# A Greasy Helix Face Among Charges: A Minibinder on a PadR-Family Regulator

The most distinctive residue of this site is an isoleucine displayed on a target helix, a nonpolar patch in charged surroundings. The target is a PadR family transcriptional regulator from Micrococcales. Structures and binding effects alike are computed here, by modelling each interface and scoring the model; nothing is measured.

Target sequence: MSSIRVFILSSLAEKGPMHGYQLRLIAERGHMQNWTDITPGAIYGALKRLLRDGLVREVRNEREGGRPERQIVELTVEGREELDALVTEAATAFRLPPDPFDLILARPTAEMQSNFESVLRQRSELVSAEAAIYEARIRDLGPALTDFERLAMSHKLIKIQAELSFLVQTLDALPQILKRAQSPINDRTTSVIDQ

Starting minibinder, 80 residues: MTKEERKKLKKIKYELLKILAKLLKKKQNKKIQKKIEKAIELFVKFKNLLDDEDGSFEDAIKVAEKIIKLLAEIIKEQKK

Backbone model:
């Protein structure tokens, strides 16, 4: 949920107090779903949490009482401090999220080894399709994007292309990889079981 | 949404992804190209609904149905 917190807090910091529905409209019109995991539907739940945590406060909304989309909300001092901390964390803490595929690569079962080429080819096809669709999206949105939005989308495209590059290179080398994998040094289960 | 509902949506996502990627490999006339652009926009919305912990199965199905309708229109237009 860090991305949606940054979005809400930064929008309030930059544009001042606004209705919850305006935050949703900014997310929809800014095309941010193309480079973040934020959905417009998640805005109200996150806003409710930020209100509860004191990072955002209600300015005035007696007429519609209790509906987050109709409340005018503003950033608190604590909310500004949280925003600054989140920005620093995003800028300085590089993370590679866990990927279950890494276990498949590092520890394939015997059945998996016999199907390894097929698994990699299927994944390569899917990742290639993802890259093609994302590239088409960038072209379709191109004139409507700011330079910073283009930078964010380029960053995501490069990640997709890196996954594809890995798969292509691995498929090209796969006969040699599988041939070497039959050597005794790769059969660690023999030494553990004998103990 | 339930684990089974999510599994069904992932299968739909996979099939739609393959179809859209194939359409992007071919040069299309302007009418078909506009439909493809709309279908991709809806596909991004569909993926985001699927990835959302609180995503609605009903909303995702409605978006998928819109994509399928556009694909059917594209096929019909290609046969002219």
């Amino acid at each position: 949920m860090s991305s949606i917190r940054v979005f809400i807090l930064s929008s309030l910091a930059e544009k001042g107090p606004m209705h919850g529905y305006q935050l949703r409209l900014i997310a929809e019109r800014g095309h941010m779903q193309n480079w973040t995991d934020i959905t417009p539907g998640a805005i109200y739940g996150a806003l409710k949490r930020l209100l509860r945590d004191g990072l955002v406060r209600e300015v005035r909304n007696e007429r519609e009482g209790g509906r987050p989309e109709r409340q005018i909300v503003e950033l608190t001092v604590e909310g500004r401090e949280e925003l600054d901390a989140l920005v620093t964390e995003a800028a300085t803490a590089f993370r590679l999220p866990p990927d279950p595929f890494d276990l498949i690569l590092a520890r394939p079962t015997a059945e998996m080894q016999s199907n390894f080429e097929s698994v990699l080819r299927q994944r390569s096809e899917l990742v290639s399709a993802e890259a093609a669709i994302y590239e088409a999206r960038i072209r379709d949105l191109g004139p409507a994007l700011t330079d910073f939005e283009r930078l964010a989308m380029s960053h995501k495209l490069i990640k997709i292309q890196a996954e594809l590059s890995f798969l292509v290179q691995t498929l090209d080398a796969l006969p040699q990889i599988l041939k070497r994998a039959q050597s005794p040094i790769n059969d660690r289960t023999t030494s553990v079981i004998d103990q | 949404m339930t684990k089974e509902e999510r599994k069904k949506l992932k299968k739909i996502k996979y099939e739609l992804l393959k179809i859209l990627a194939k359409l992007l490999k071919k040069k299309q006339n302007k009418k078909i190209q506009k439909k493809i652009e709309k279908a991709i926009e809806l596909f991004v919305k569909f993926k985001n609904l699927l990835d959302d912990e609180d995503g609605s199965f009903e909303d995702a199905i409605k978006v998928a149905e819109k994509i399928i309708k556009l694909l059917a229109e594209i096929i019909k237009e290609q046969k002219k």

The isoleucine is Ile133. Along the same helix lie Glu125, Leu126, Ala129, Glu130, Ala136, Arg137 and Asp140, while Gln33 and the stretch from Thr39 to Ala42 form a second, more polar edge. In the starting model, binder helix 1 lays Leu17, Leu20 and Leu24 against Ile133. Helix 2 adds Phe43 to that patch and pairs Lys47 with Glu130, and a following loop brings Asp52 to Thr39. Each variant below is compared with the parent sequence, the best design so far.

## E37S + N48Q

Both replacements are on helix 2. In the parent sequence, Glu37 sits near the target's Asp140, like charge facing like, and Asn48 hydrogen-bonds to Gln33. The variant is predicted to bind better and becomes the new parent. Ser37 now hydrogen-bonds to Asp140, and Gln48 packs against Gln33 and Thr39 while its side chain hydrogen-bonds to the backbone of Ile38. Relief of the charge repulsion is a likely contributor, though the two changes are not separated.

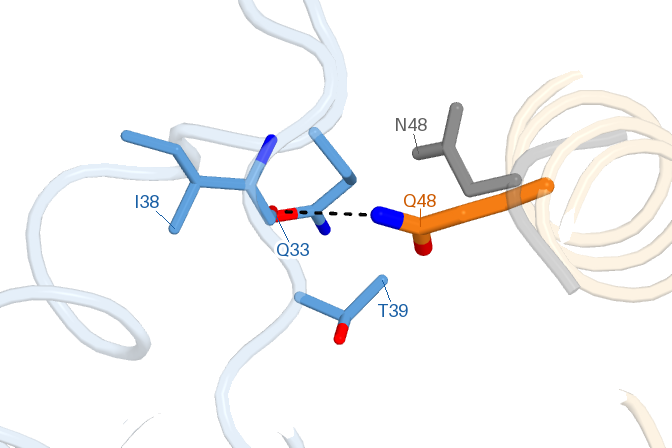
Close-up of N48Q near target residues Gln33, Ile38 and Thr39, with the old side chain gray, the new one orange and the target blue. These views use one predicted model apiece and draw its polar contacts as dashes; some don't hold up in repeat predictions, and the text doesn't count them.

## Y14N + L17A

These helix 1 positions face the target's helix: Tyr14 packs on Leu126, and Leu17 covers Leu126, Ala129, Glu130 and Ile133. Predicted binding is improved, and both replacements are carried forward. Asn14 still rests on Leu126, but Ala17 only grazes Ala129, Glu130 and Ile133. Nearby, Lys18 gains contact with Glu125, its opposite in charge. That may help, yet the contacts alone do not explain why trimming a leucine is tolerated.

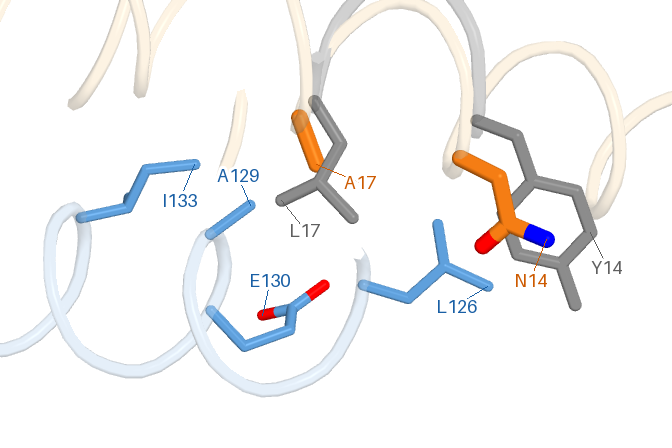
Close-up of Y14N and L17A near target residues Leu126, Ala129, Glu130 and Ile133.

## K18R + L20I + I40Q + E41V

Four residues change together. On helix 1, Lys18 touches Glu125 and Leu126, and Leu20 packs on Ile133; on helix 2, Ile40 meets Ile133 and Arg137, and Glu41 lies against Arg137. The variant is predicted to bind much worse, so the parent sequence stands. The model settles on no reliable placement, leaving the new contacts unknown. Polar Gln40 beside Ile133 and the loss of Glu41's charge near Arg137 are plausible weaknesses, but neither can be singled out.

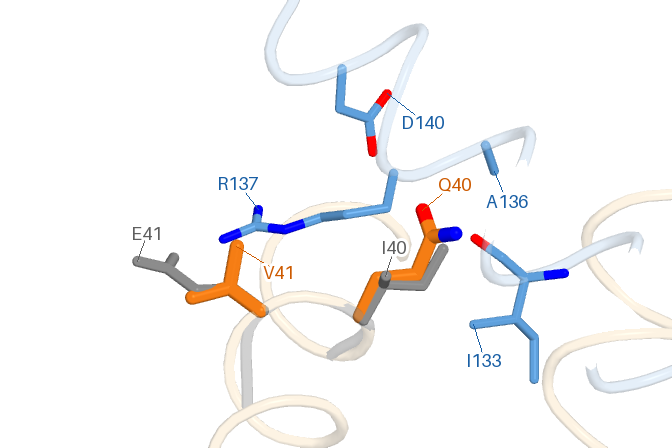
Close-up of I40Q and E41V, laid onto the earlier design's pose, near target residues Ile133, Ala136, Arg137 and Asp140.

## Q48K + D52F

Here Gln48 packs on Gln33 and Thr39, while Asp52, in the loop, makes only slight contact with Thr39. Predicted binding is essentially unchanged, and the parent sequence is kept. The Lys48 side chain hydrogen-bonds to the backbone of Gln33 and Thr36 but gives up Thr39; Phe52 touches Thr39 as lightly as the aspartate did. Exchanging one set of polar contacts for another may explain the even result.

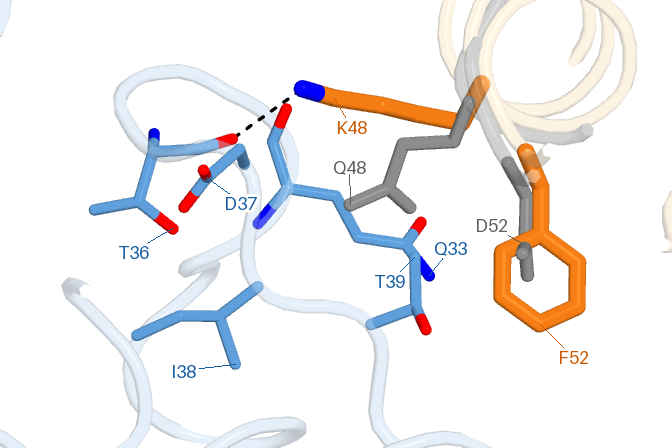
Close-up of Q48K and D52F near target residues Gln33, Thr36, Asp37, Ile38 and Thr39.

## L20I + L24F

Both leucines belong to the nonpolar face of helix 1. Leu20 packs on Ile133, and Leu24 on Ala132, Ile133 and Ala136. This variant, too, is predicted to bind much worse and is set aside. No dependable arrangement emerges from the model, so the new contacts cannot be read. Since both replacements remain nonpolar, shape is a likelier problem than polarity, with bulky Phe24 one possible cause.

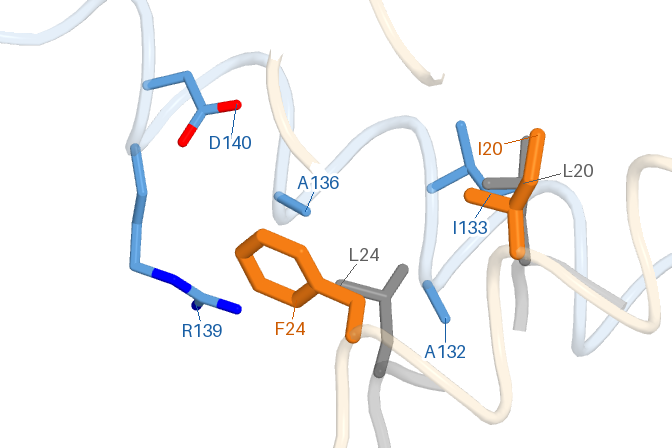
Close-up of L20I and L24F near target residues Ala132, Ile133, Ala136, Arg139 and Asp140.

## N14S + F43L

Asn14 packs on Leu126 from helix 1, and Phe43 on Ile133 from helix 2. With serine and leucine in their places, predicted binding is greatly reduced, and the parent sequence remains. Ser14 and Leu43 both make only marginal contact with those target residues. Glu41 also loses Arg137, and Lys47 its salt bridge with Glu130, although Ile40 gains Ala136. The smaller side chains probably cover the surface less well; their separate shares are unknown.

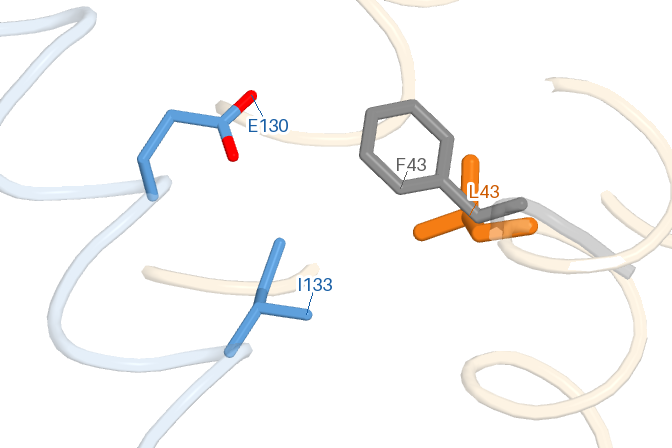
Close-up of F43L near target residues Glu130 and Ile133.

## A17L + A21V

Two small helix 1 residues are enlarged. Ala17 skims Ala129, Glu130 and Ile133, whereas Ala21 packs on Ala129. The variant is predicted to bind much worse and is not adopted. Leu17 does pack on all three of its neighbors, and Val21 reaches Ile133 as well as Ala129. Meanwhile Asn14 loses Leu126, Lys18 loses Glu125 and Leu24 loses Ala132. The added bulk may disturb the fit of the rest of the helix.

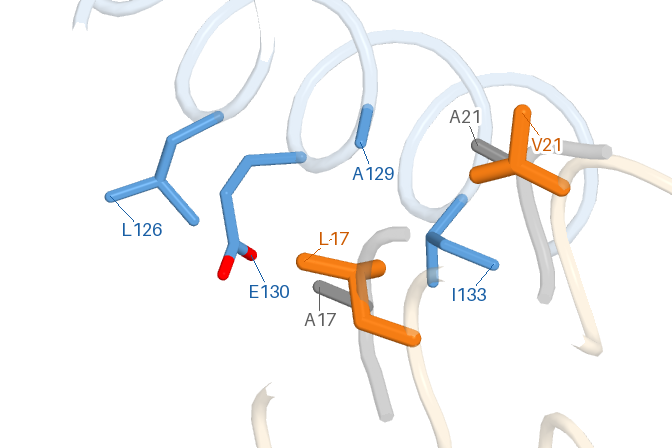
Close-up of A17L and A21V near target residues Leu126, Ala129, Glu130 and Ile133.

## K18I + E53P

On helix 1, Lys18 lies against Glu125 and Leu126; Glu53, in the loop, has no steady target contact. Predicted binding is improved, and the variant becomes the parent sequence. Ile18 keeps both neighbors, and Pro53 still makes no steady contact. Elsewhere Lys13 forms a salt bridge with Glu130, while Leu24 loses Ala132. A nonpolar side chain suits Leu126, and the new charge pair may also help.

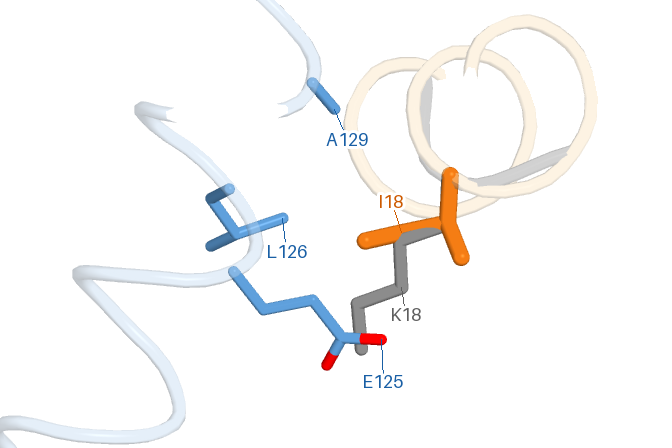
Close-up of K18I near target residues Glu125, Leu126 and Ala129.

## F43Y + V44F

These neighbors on helix 2 have different partners: Phe43 packs on Ile133, Val44 on Gln33 and Arg137. The pair is predicted to bind better and is retained. Tyr43 keeps Ile133 and adds packing and a hydrogen bond to Glu130, while Phe44 covers Ile133, Tyr134 and Arg137. Leu24 regains Ala132, though Ile18 loses Leu126. Tyrosine plausibly serves both the greasy patch and its polar border, but the larger Phe44 may contribute as much.

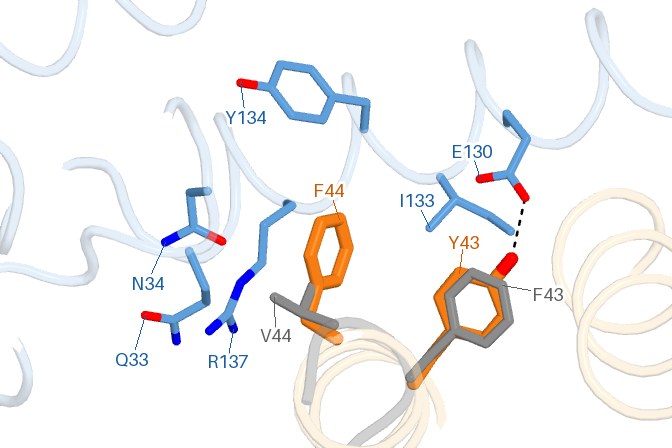
Close-up of F43Y and V44F near target residues Gln33, Asn34, Glu130, Ile133, Tyr134 and Arg137.

## A21G + L24I + Q48M + L70T

Ala21 packs on Ala129; Leu24 on Ala132, Ile133 and Ala136; Gln48 on Gln33. Leu70, on helix 3, has no steady target contact. Predicted binding is again improved, and all four replacements enter the parent sequence. Gly21 merely brushes the target, Ile24 keeps its predecessor's contacts, Met48 adds Pro40, and Thr70 remains uninvolved. Lys22 now pairs with Glu125, Lys25 hydrogen-bonds to Ser128, and Ile18 recovers Leu126. Ile40 and Phe44 lose Ile133, and Glu41 loses Arg137. The new polar contacts may outweigh these losses, but no single replacement earns the credit.

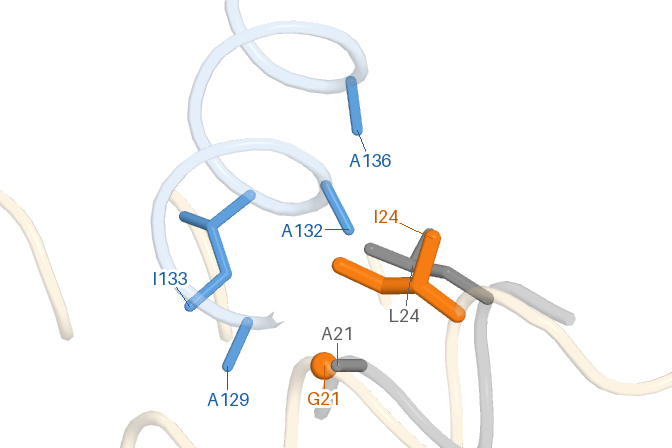
Close-up of A21G and L24I near target residues Ala129, Ala132, Ile133 and Ala136.

## G21R + D51E

Gly21 grazes Ala129, Ala132 and Ile133, and Asp51, in the loop, just reaches Thr39. The variant is predicted to bind worse, leaving the parent sequence in place. Arg21 packs on Ser128, Ala129 and Ala132 and hydrogen-bonds to Ser128, whereas Glu51 has no steady contact. Glu41 regains Arg137 and Phe44 regains Ile133, but Lys22 loses Glu125, Lys25 loses Ser128 and Ile40 loses Ala136. The large arginine may win its contacts at its neighbors' expense.

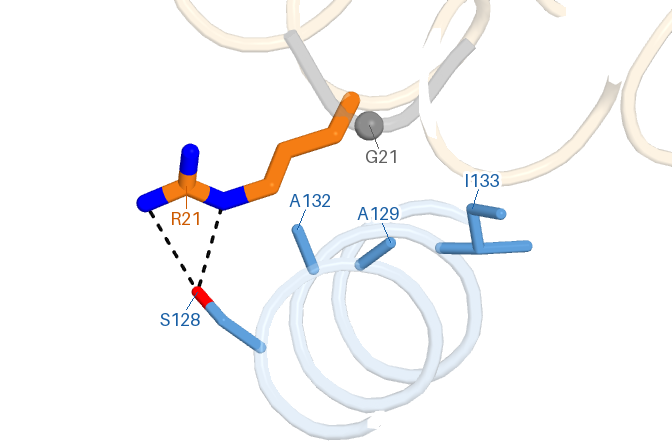
Close-up of G21R near target residues Ser128, Ala129, Ala132 and Ile133.

## N14Q + L20K

Asn14 packs on Leu126 and Leu20 on Ile133. Predicted binding is greatly reduced, so neither replacement is kept. Gln14 and Lys20 still touch the same target residues, and Phe44 gains Ile133. However, Lys13 loses its salt bridge with Glu130, Ile40 loses Ala136 and Pro53 loses Gly41. A charged lysine is a poor match for nonpolar Ile133, which probably matters, although Gln14 may share the blame.

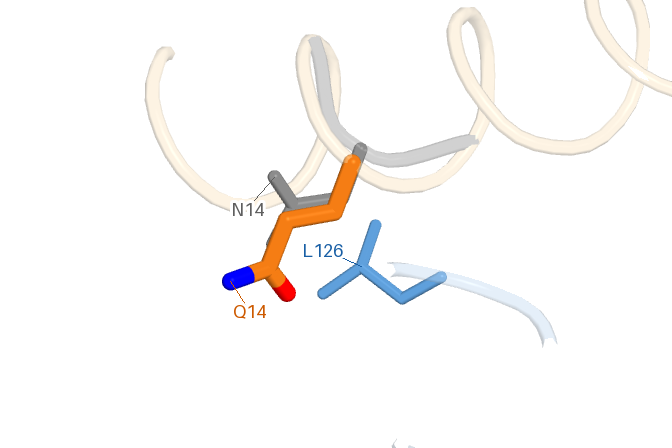
Close-up of N14Q near target residue Leu126.

## A17V + I40M

Ala17 lightly touches Leu126, Ala129, Glu130 and Ile133; Ile40, on helix 2, packs on Ala136 and Arg137. This combination is predicted to bind worse, and the parent sequence holds. Val17 packs on Ala129, Glu130 and Ile133, and Met40 spreads over Ile133, Ala136, Arg137 and Asp140. Lys13 loses its salt bridge with Glu130, and Asp52 its packing on Gly41. Those losses may offset the larger nonpolar contacts, but the contacts do not settle the matter.

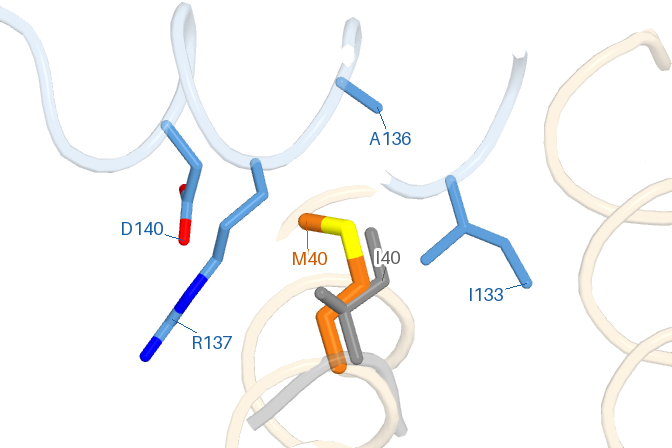
Close-up of I40M near target residues Ile133, Ala136, Arg137 and Asp140.

## I24D + K47H

Ile24 packs on Ala132, Ile133 and Ala136, and Lys47 forms a salt bridge with Glu130. Predicted binding is reduced, and the variant is dropped. Neither Asp24 nor His47 has a steady target contact. Lys25 also loses Ser128 and Ile40 loses Ala136, though Phe44 gains Ile133. A charged aspartate fits poorly against a nonpolar patch, and the missing salt bridge likely adds to the cost.

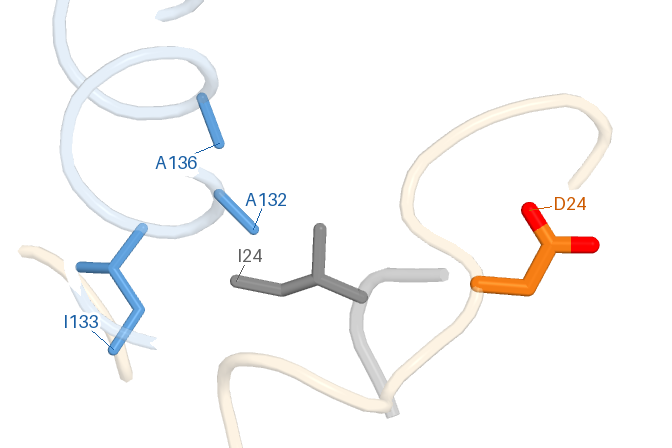
Close-up of I24D near target residues Ala132, Ile133 and Ala136.

## M48L + D52E

Met48 packs on Gln33 and Pro40. Asp52 packs on Thr39 and Gly41, and its side chain hydrogen-bonds to the backbone of Gly41. Predicted binding is about the same, and the parent sequence is left as it is. Leu48 adds Thr39; Glu52 keeps the Gly41 backbone hydrogen bond and gains one to Thr39, while Asp54 loses Gly41. Both replacements preserve the character of the originals, which fits the small effect.

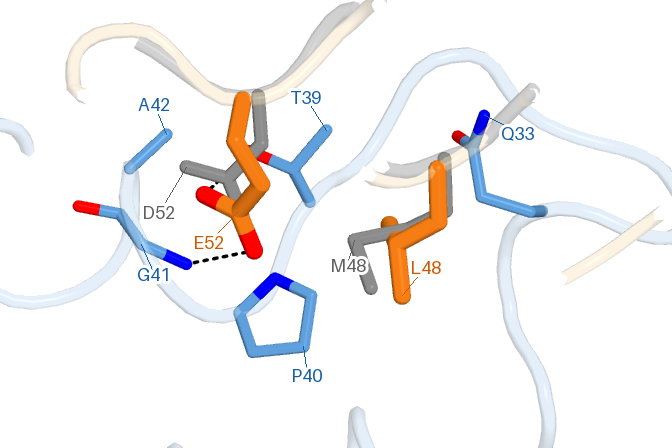
Close-up of M48L and D52E near target residues Gln33, Thr39, Pro40, Gly41 and Ala42.

## The Final Sequence

The best design is the parent sequence that emerges from A21G + L24I + Q48M + L70T. It is predicted to bind much better than the starting minibinder, with a confidently modelled interface.

Final sequence: MTKEERKKLKKIKNELAIILGKLIKKKQNKKIQKKISKAIELYFKFKMLLDDPDGSFEDAIKVAEKIIKTLAEIIKEQKK

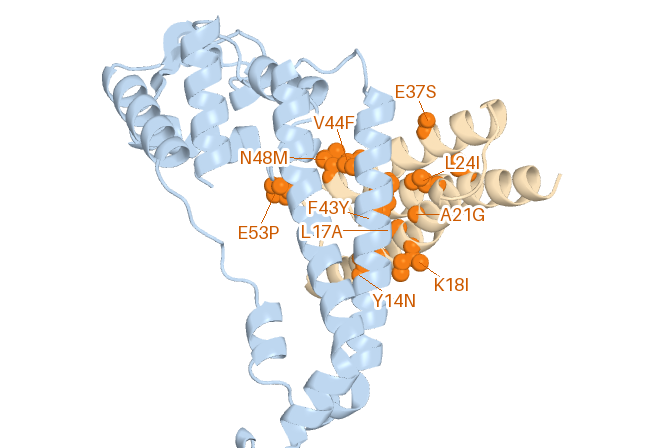
The whole final complex, with the target pale blue, the binder pale orange and the side chains that differ from the start shown as orange spheres.

## What This Target Wants from a Binder

The predictions favor a nonpolar core over Ile133, Ala132 and Ala136, supplied by Leu20 and Ile24 of the binder. Every variant that changes Leu20 is predicted to bind much worse, though always with other replacements present. Position 24 accepts leucine or isoleucine; phenylalanine and aspartate appear only in weaker combinations. Positions 17 and 21 favor small residues, since the variants that enlarge them lose predicted binding even as local contacts grow.

Around this core, an aromatic side chain at position 43 looks valuable, with tyrosine able to reach Glu130 as well. Phe44 and Ile18 arrive in improved combinations, so their individual worth is less certain. Asn14 is the safest choice against Leu126, and Ile40 the safest beside Ala136 and Arg137. Lysines at 13, 22 and 47 suit the target's glutamates, while Ser37 avoids placing a negative charge beside Asp140.

At the polar edge, position 48 is tolerant: glutamine, lysine, methionine and leucine all appear without a predicted loss. Position 52 accepts aspartate or glutamate near Thr39 and Gly41. What the predictions advise against is charge over Ile133, bulk at positions 17 and 21, and judging a replacement only by the contacts it gains itself.